The site on this target, a HicA family toxin from a Bacillales type II toxin-antitoxin system, posed a mixed chemical problem. Hydrophobic side chains and an arginine sat on strands, bordered by loops rich in serine, threonine and asparagine. A binder had to cover the greasy parts without burying polar groups that had no partner.

Target sequence: MGKQRTVREVIKALKKAGFVESPNHGNGTSHRRYISSTDPTKYADISVHGLGDTIAKGTLKSIERQSGVNLYPRLSLPLTS

Starting nanobody: QVQLQESGGGLVQAGGSLRLTCALSERNDNIRLLGWFRQPPGKEREFVASLFTGSGSTHYTDSVKGRFTISRDNAENTLYLQMNSLKTEDTAVYYCAAAVVYPGSTGPPEVYWGQGTQVTVSS

Here is the predicted structure of the unmutated complex.
């Protein structure tokens, strides 16, 4: 079982994978949408109420499916640079 | 609907330069990503370069870094790819693309593609 992930950590992982925030003014002004710089079919939708907030496990899995980014890297280099 | 039309392709000797142009049919404030992709003979379409309309940041595949430059002209509603120091491996059909994200939308961006322009680099 990997560690819980905060909103800040997930956003950092997405940015390292080449995702960039796009404005999305849908339900809730805290909603952020990320799109891939190299594959326009990849995206991630994240609700941000606090960058330190923990993201639920089911939401993390949805973000992994949408983006293709591994949020639980095994034995590899850490998410931080 | 965003329609895209590439031009500027052709035959060029290795070491030469070409400038590709992508004309967009109309301004669309919801375009978030503009990009160039290419399909070499017998291969799948691959990423070349992209430009985010909000931040202006650019991204390139490694094989073209330092040789290709993506840019745009907002007044002309046009995307460019300046290709310098061309190599035979750059031979491909080049496509421009626009990814559109409407406010309040969910799911994948809507992606619109041009019809492609052939670039052939001879040795």
């Amino acid at each position: 079982m990997g560690k819980q992930r905060t909103v800040r950590e997930v956003i950092k992982a997405l940015k390292k994978a080449g995702f960039v925030e796009s404005p999305n003014h849908g339900n809730g002004t805290s909603h952020r949408r990320y799109i891939s710089s190299t594959d326009p079919t990849k995206y991630a939708d994240i609700s941000v109420h606090g960058l330190g907030d923990t993201i639920a496990k089911g939401t993390l899995k949805s973000i992994e499916r949408q983006s293709g980014v591994n949020l639980y890297p095994r034995l590899s280099l850490p998410l931080t640079s | 609907q965003v329609q895209l039309q590439e031009s500027g392709g052709g035959l060029v000797q290795a070491g030469g330069s070409l400038r590709l142009t992508c004309a967009l049919s109309e301004r669309n404030d919801n375009i978030r990503l503009l990009g160039w992709f290419r399909q070499p003979p017998g291969k799948e379409r691959e990423f070349v370069a992209s430009l985010f309309t909000g931040s202006g940041s650019t991204h390139y595949t490694d094989s073209v870094k330092g040789r290709f430059t993506i840019s745009r002209d907002n007044a002309e509603n046009t995307l460019y790819l300046q290709m310098n120091s061309l190599k035979t491996e750059d031979t491909a059909v080049y496509y421009c693309a626009a990814a559109v994200v409407y406010p309040g939308s969910t799911g994948p961006p809507e992606v619109y593609w041009g019809q492609g322009t052939q670039v052939t680099v001879s040795s």

Residues are numbered sequentially along each chain, not by an antibody scheme. All structures and binding effects were computed, not measured. Each variant was compared with its parent, the best design up to that point.

## Variant 1: P108N

The change examined here was P108N, in CDR3, and it diminished predicted binding. The proline had rested against target Y43, whereas the asparagine variant could not be placed reliably. Proline offers an aromatic ring a nonpolar surface and stiffens the backbone, and either loss may have mattered.

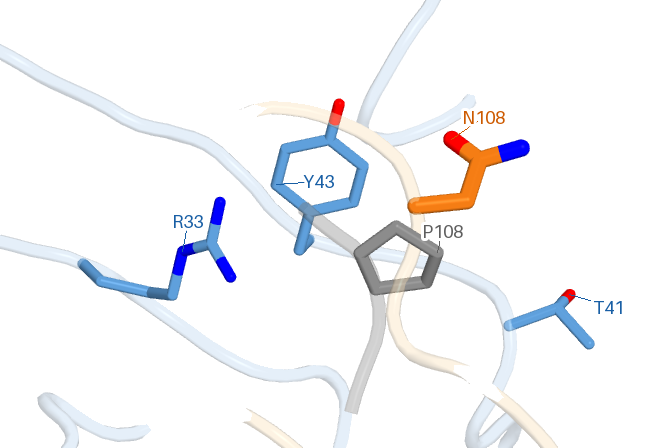
P108N near target R33, T41 and Y43, with the old side chain gray, the new one orange and target residues blue. In every panel, a dashed line is a polar contact in that particular model; some don't hold up in repeat predictions, and the text doesn't count them.

## Variant 2: S105R and P108V

Per the model, binding after the CDR3 changes S105R and P108V moved downward. S105 had hydrogen-bonded to target R33 and P108 had met target Y43, but no dependable complex emerged with the replacements. Charge repulsion from target R33 was one possible cause and loss of the proline another.

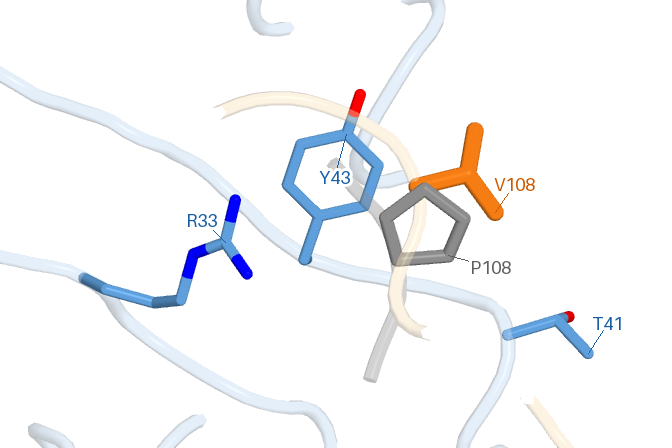
P108V beside target R33, T41 and Y43.

## Variant 3: S55R

With S55R in CDR2, predicted affinity stayed about where it was. The serine had only grazed target V20, and the arginine found no lasting partner. This position seemed to lie at the rim of the interface.

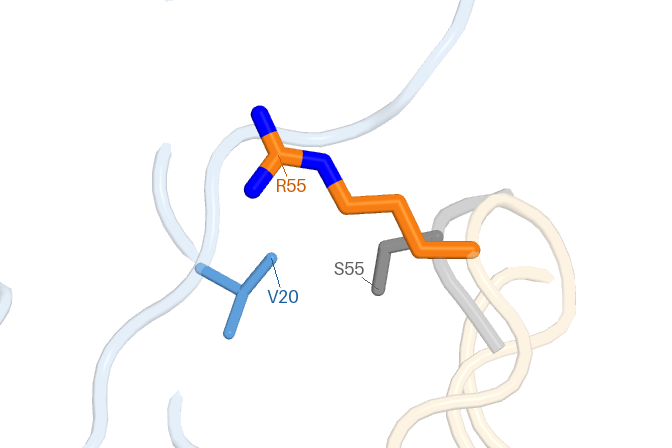
S55R and target V20.

## Variant 4: F52N and S105E

F52N in CDR2 was examined together with S105E, and predicted binding weakened. F52 had covered target V20, I35 and S37, while S105 had bonded to target R33. Glutamate could in principle pair with that arginine, but the binding mode became uncertain. Removing a ring from a hydrophobic patch was a plausible cost, though the two effects could not be separated.

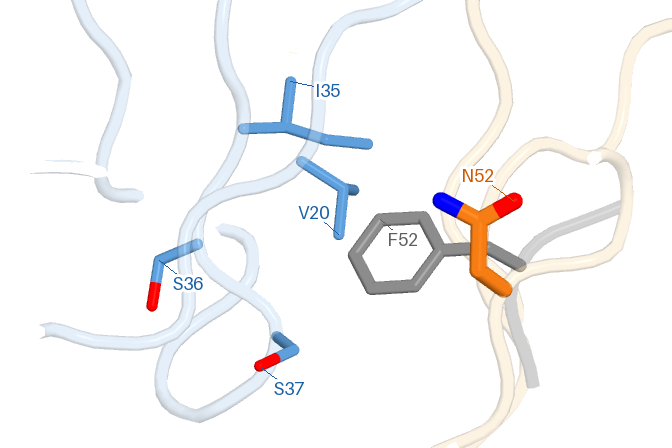
F52N with target V20, I35, S36 and S37.

## Variant 5: G104F

Modelled binding after G104F in CDR3 moved neither up nor down. The glycine's backbone hydrogen bond to target N24 gave way to ring contacts with target H25 and N27, and binder S105 gained a backbone hydrogen bond to target R33. The gains and the loss apparently cancelled.

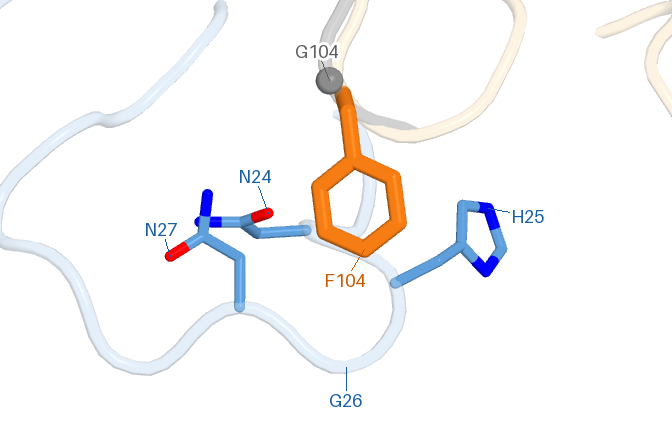
G104F alongside target N24, H25, G26 and N27.

## Variant 6: G107L

With G107L in CDR3, predicted affinity rose, and this variant became the parent. Position 107 kept its backbone hydrogen bond to target R33. Binder S105 lost its own bond to that arginine, but G104 and S105 both formed backbone hydrogen bonds with target H25. Since the leucine side chain added no clear contact, it may have acted by limiting the loop's flexibility and favoring a shape suited to H25.

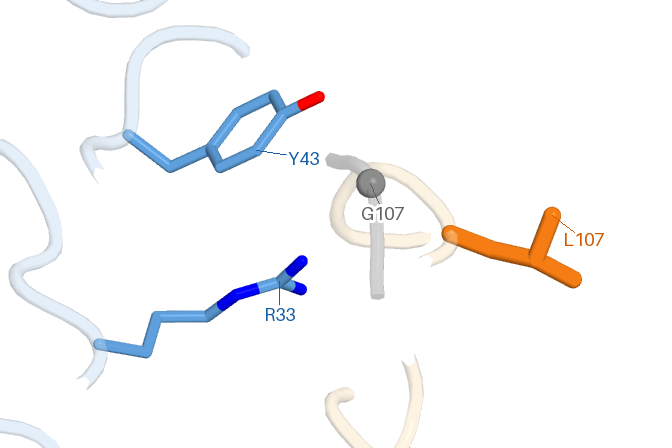
G107L near target R33 and Y43.

## Variant 7: S50K and P109L

This variant combined S50K in CDR2 with P109L in CDR3, and predicted binding was greatly diminished. S50 had hydrogen-bonded to the backbone of target S37, and P109 had lain against target Y43. With two bulkier residues there, the model found no convincing arrangement, and neither change could be singled out.

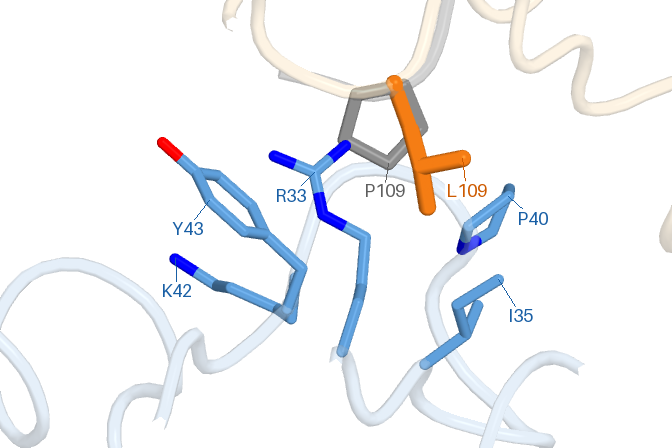
P109L, laid onto the earlier design's pose, with target R33, I35, P40, K42 and Y43.

## Variant 8: F52Y

Per the model, binding after F52Y moved sharply downward. In the parent the phenylalanine had touched target V20 and S37, but the tyrosine variant had no trustworthy placement. The only addition was a hydroxyl, which suggested that the ring's tip had little room, or no partner for a polar group.

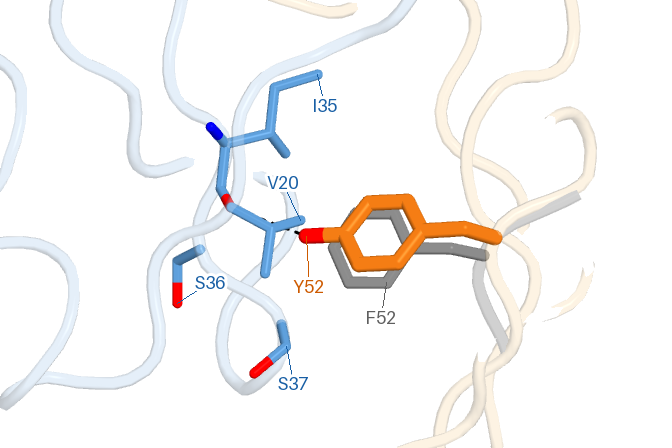
F52Y with target V20, I35, S36 and S37.

## Variant 9: S50N

With S50N, predicted affinity fell steeply. The serine had bonded to the backbone of target S37, while the asparagine left the complex poorly defined. An amide can also form hydrogen bonds, so its greater size or different geometry was the likelier problem.

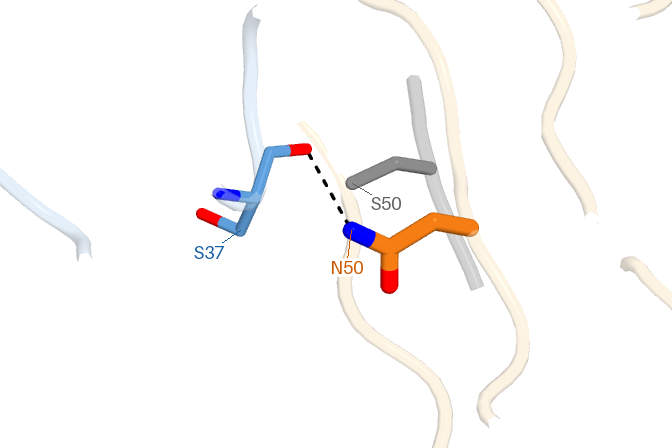
S50N and target S37.

## Variant 10: S50D

Next came S50D, which also weakened predicted binding severely. Again a parent with a bond to the target S37 backbone gave way to an unresolved complex. Aspartate is larger than serine, normally cannot donate a hydrogen bond and is costly to bury, any of which could have hurt.

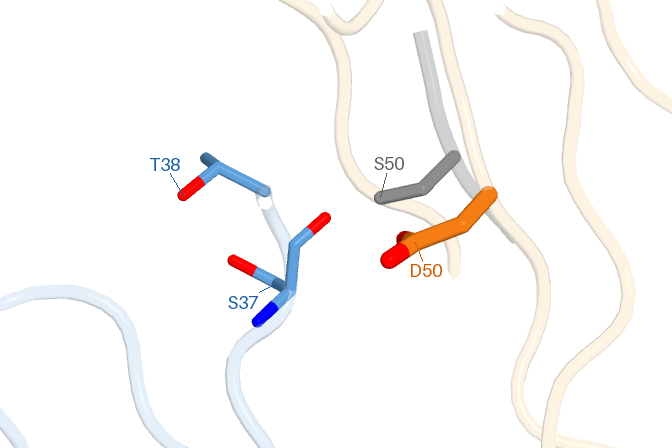
S50D beside target S37 and T38.

## Variant 11: V101D

Modelled binding after V101D in CDR3 moved upward, and the change was carried forward. In the parent, valine had contacted only target I35. Aspartate kept that contact, formed a salt bridge with target R33 and hydrogen-bonded to target S22 and H25. Binder P103 also reached target N27, and P109 reached target R33 and I35.

The likely explanation was that a nonpolar residue had been sitting beside a positive charge and two potential hydrogen-bond donors. One short carboxylate could engage all three, repaying the cost of shedding its water.

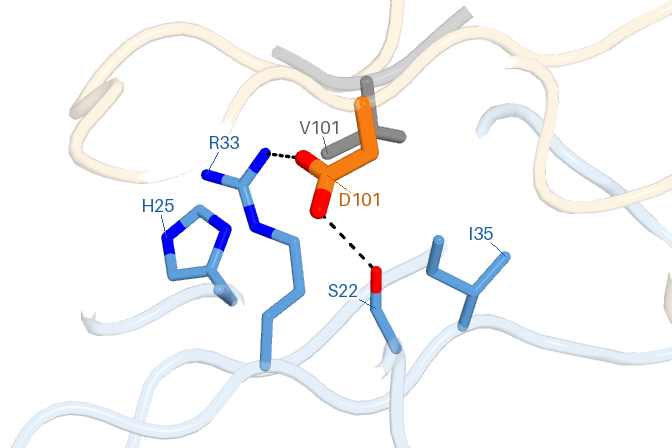
V101D among target S22, H25, R33 and I35.

## Variant 12: F52G and T106I

With F52G and the CDR3 change T106I, predicted affinity fell a long way. Glycine retained none of the ring's contacts with target V20, I35 and S37, and position 106 merely brushed target R33 before and after. Binder L33 shifted from target P40 to V20 and I35, binder R32 bonded to target S22, and binder V111 lost target T41. This looked like an inadequate rearrangement around the missing ring, although T106I may have contributed.

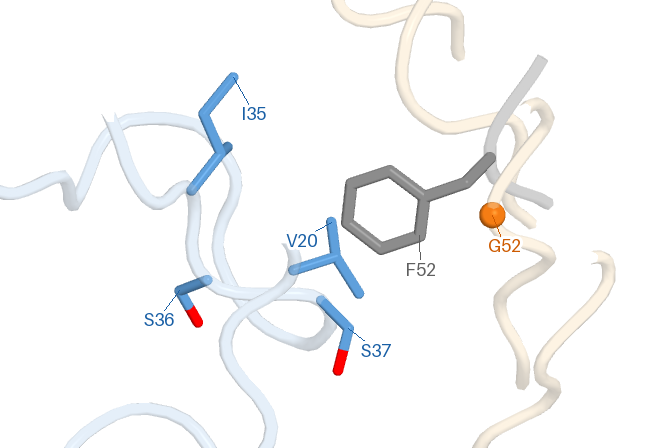
F52G with target V20, I35, S36 and S37.

## Variant 13: P109T

P109T was examined alone, and predicted binding was essentially unaffected. Proline's contacts with target R33, I35 and Y43 were exchanged for a hydrogen bond to R33. Threonine is similarly compact, and its polar bond seemed to compensate for the lost packing.

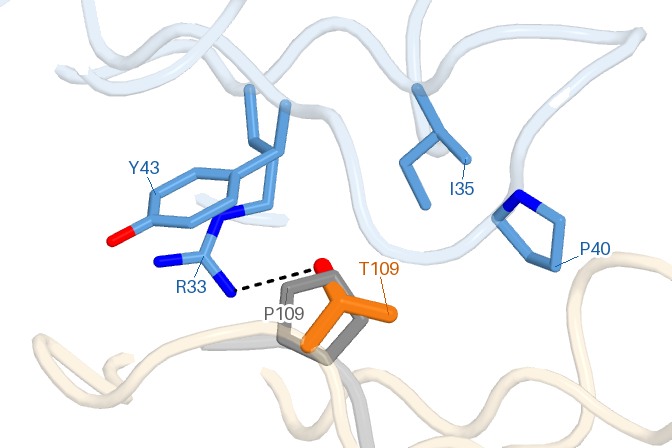
P109T near target R33, I35, P40 and Y43.

## Variant 14: D101T and P109Y

Per the model, binding after D101T and P109Y moved far downward. D101 had engaged target S22, H25, R33 and I35, and P109 had met R33, I35 and Y43, but the variant could not be positioned with any assurance. Loss of the charge, crowding by tyrosine or both could have been responsible.

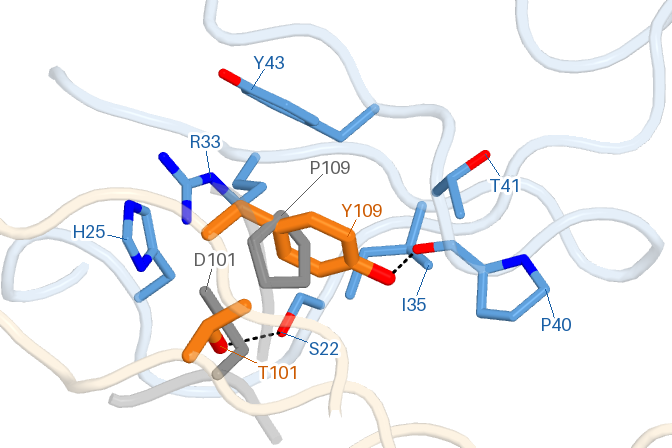
P109Y and D101T with target S22, H25, R33, I35, P40, T41 and Y43.

## Variant 15: R32K and L33M

With the CDR1 changes R32K and L33M, predicted affinity rose, and both passed into the new parent. The arginine had leaned on target P23, whereas lysine only skimmed S22 and P23. Methionine touched target S37 and P40, as leucine had. Binder F37 lost target T38, and V111 lost target T41. The contacts did not explain the gain, and neither change could be credited alone.

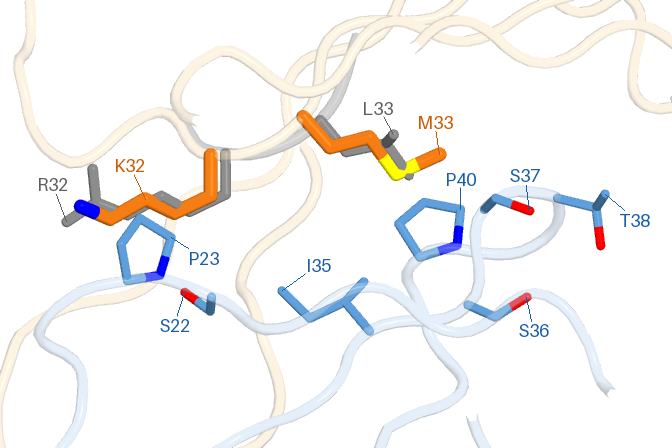
L33M and R32K near target S22, P23, I35, S36, S37, T38 and P40.

## Variant 16: S50L

Here S50L was examined, and it cut predicted binding heavily. Leucine touched target S37 but could not hydrogen-bond to its backbone as serine had. Binder M33 moved from target S37 to I35, and F52 lost I35. Together with the asparagine and aspartate results, this suggested a tight spot suited to a small hydroxyl side chain.

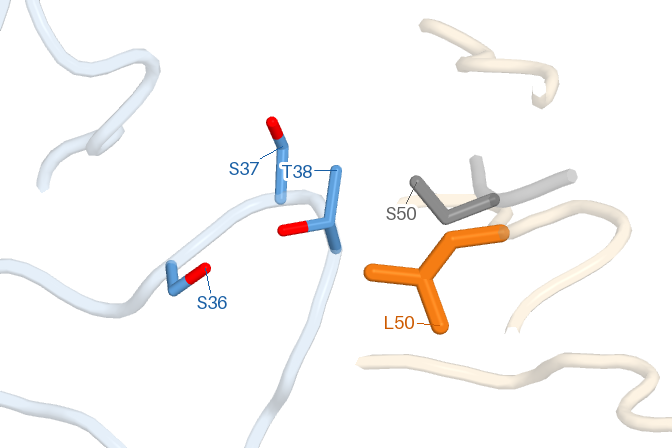
S50L beside target S36, S37 and T38.

## Variant 17: P109G

Modelled binding after P109G moved steeply downward. Proline had fitted against target I35 and Y43, while glycine made only glancing contact with R33. Unlike threonine, it offered no side-chain bond in exchange, and it probably loosened the loop too.

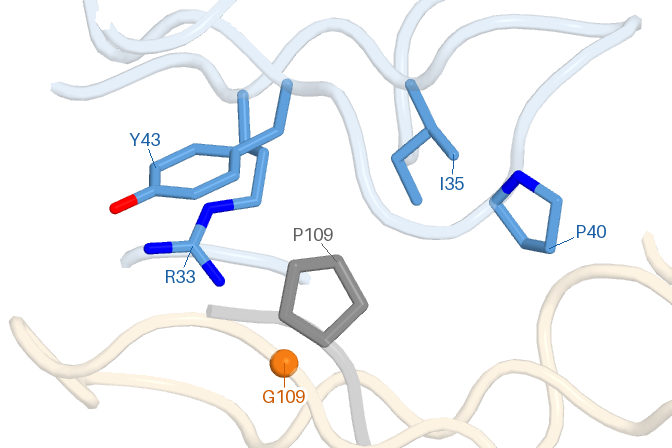
P109G with target R33, I35, P40 and Y43.

## Variant 18: D101Q and L107Y

With D101Q and L107Y, predicted affinity fell. Glutamine still hydrogen-bonded to target H25 and touched R33, but the salt bridge, the S22 bond and the I35 contact disappeared. Binder P103 also lost target N27. Tyrosine preserved the backbone bond from position 107 to target R33, so position 101 was the likelier cause, though this was not isolated.

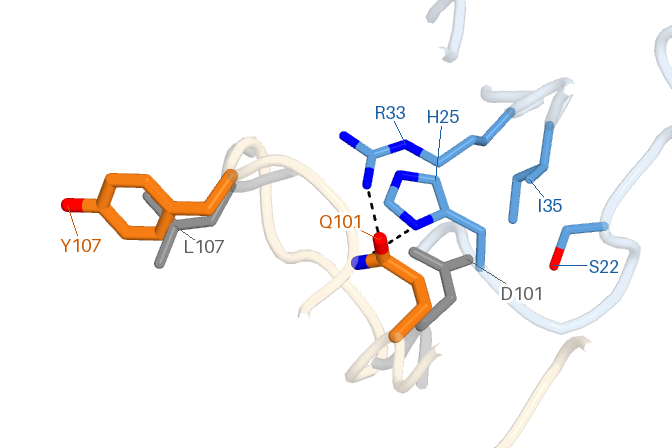
D101Q and L107Y near target S22, H25, R33 and I35.

## Variant 19: S57W and P103Y

S57W in CDR2 was paired with P103Y in CDR3, and predicted binding was diminished. Tryptophan made fuller contact with target V20 than serine had, and tyrosine met target N24 and H25 where proline had met N27. More aromatic surface did not help. Losing proline's restraint on the loop was one possibility, but the contacts gave no clear answer.

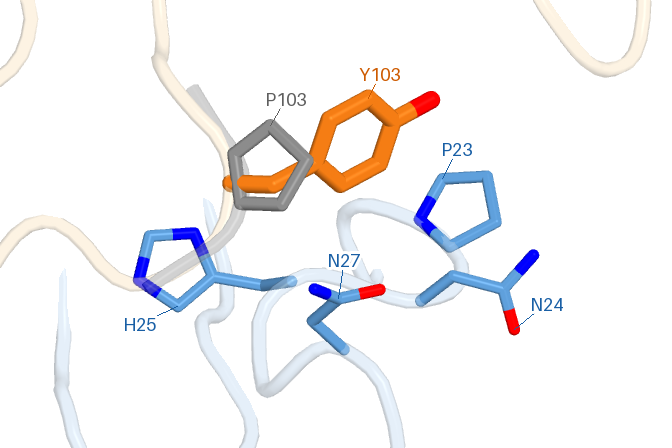
P103Y alongside target P23, N24, H25 and N27.

## The resulting design

The best design was variant 15, carrying R32K, L33M, V101D and G107L. Its predicted binding was far better than that of the starting nanobody, with moderate confidence in the modelled interface.

Final sequence: QVQLQESGGGLVQAGGSLRLTCALSERNDNIKMLGWFRQPPGKEREFVASLFTGSGSTHYTDSVKGRFTISRDNAENTLYLQMNSLKTEDTAVYYCAAAVDYPGSTLPPEVYWGQGTQVTVSS

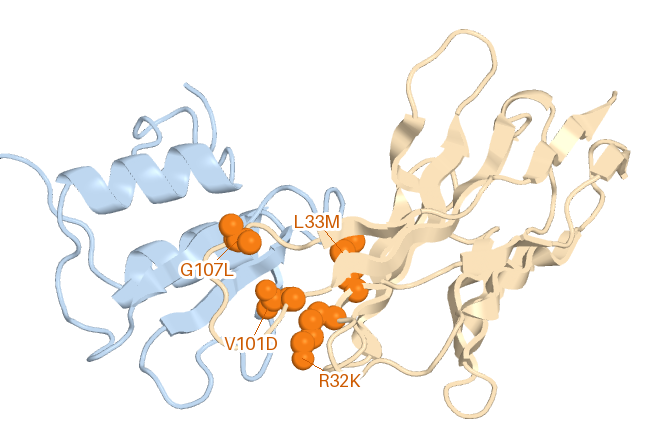
The whole final complex, with the target pale blue, the binder pale orange and side chains that differ from the start as orange spheres.

## What the target wanted

The predictions favored a short acidic side chain at binder position 101, facing target R33, S22 and H25. Around it, CDR3 made backbone hydrogen bonds from positions 104 and 105 to target H25 and from 107 to target R33, with leucine preferred over glycine at 107. Proline suited position 108 against target Y43, and 109 accepted proline or threonine.

In CDR2, the model favored serine at 50, bonded to the target S37 backbone, and phenylalanine at 52, over target V20 and I35. Binder M33, F37, F47, H59, A99 and V111 completed the cover of target S37, T38 and P40, although these were never varied individually. K32 and M33 were supported only as a pair.

The clearest things to avoid, by these predictions, were larger residues at 50, tyrosine at 52, asparagine at 108 and glycine at 109. Variants that removed the ring at 52 or the charge at 101 also fared worse, always alongside a second change. Extra bulk at 55 or 104 brought no predicted gain.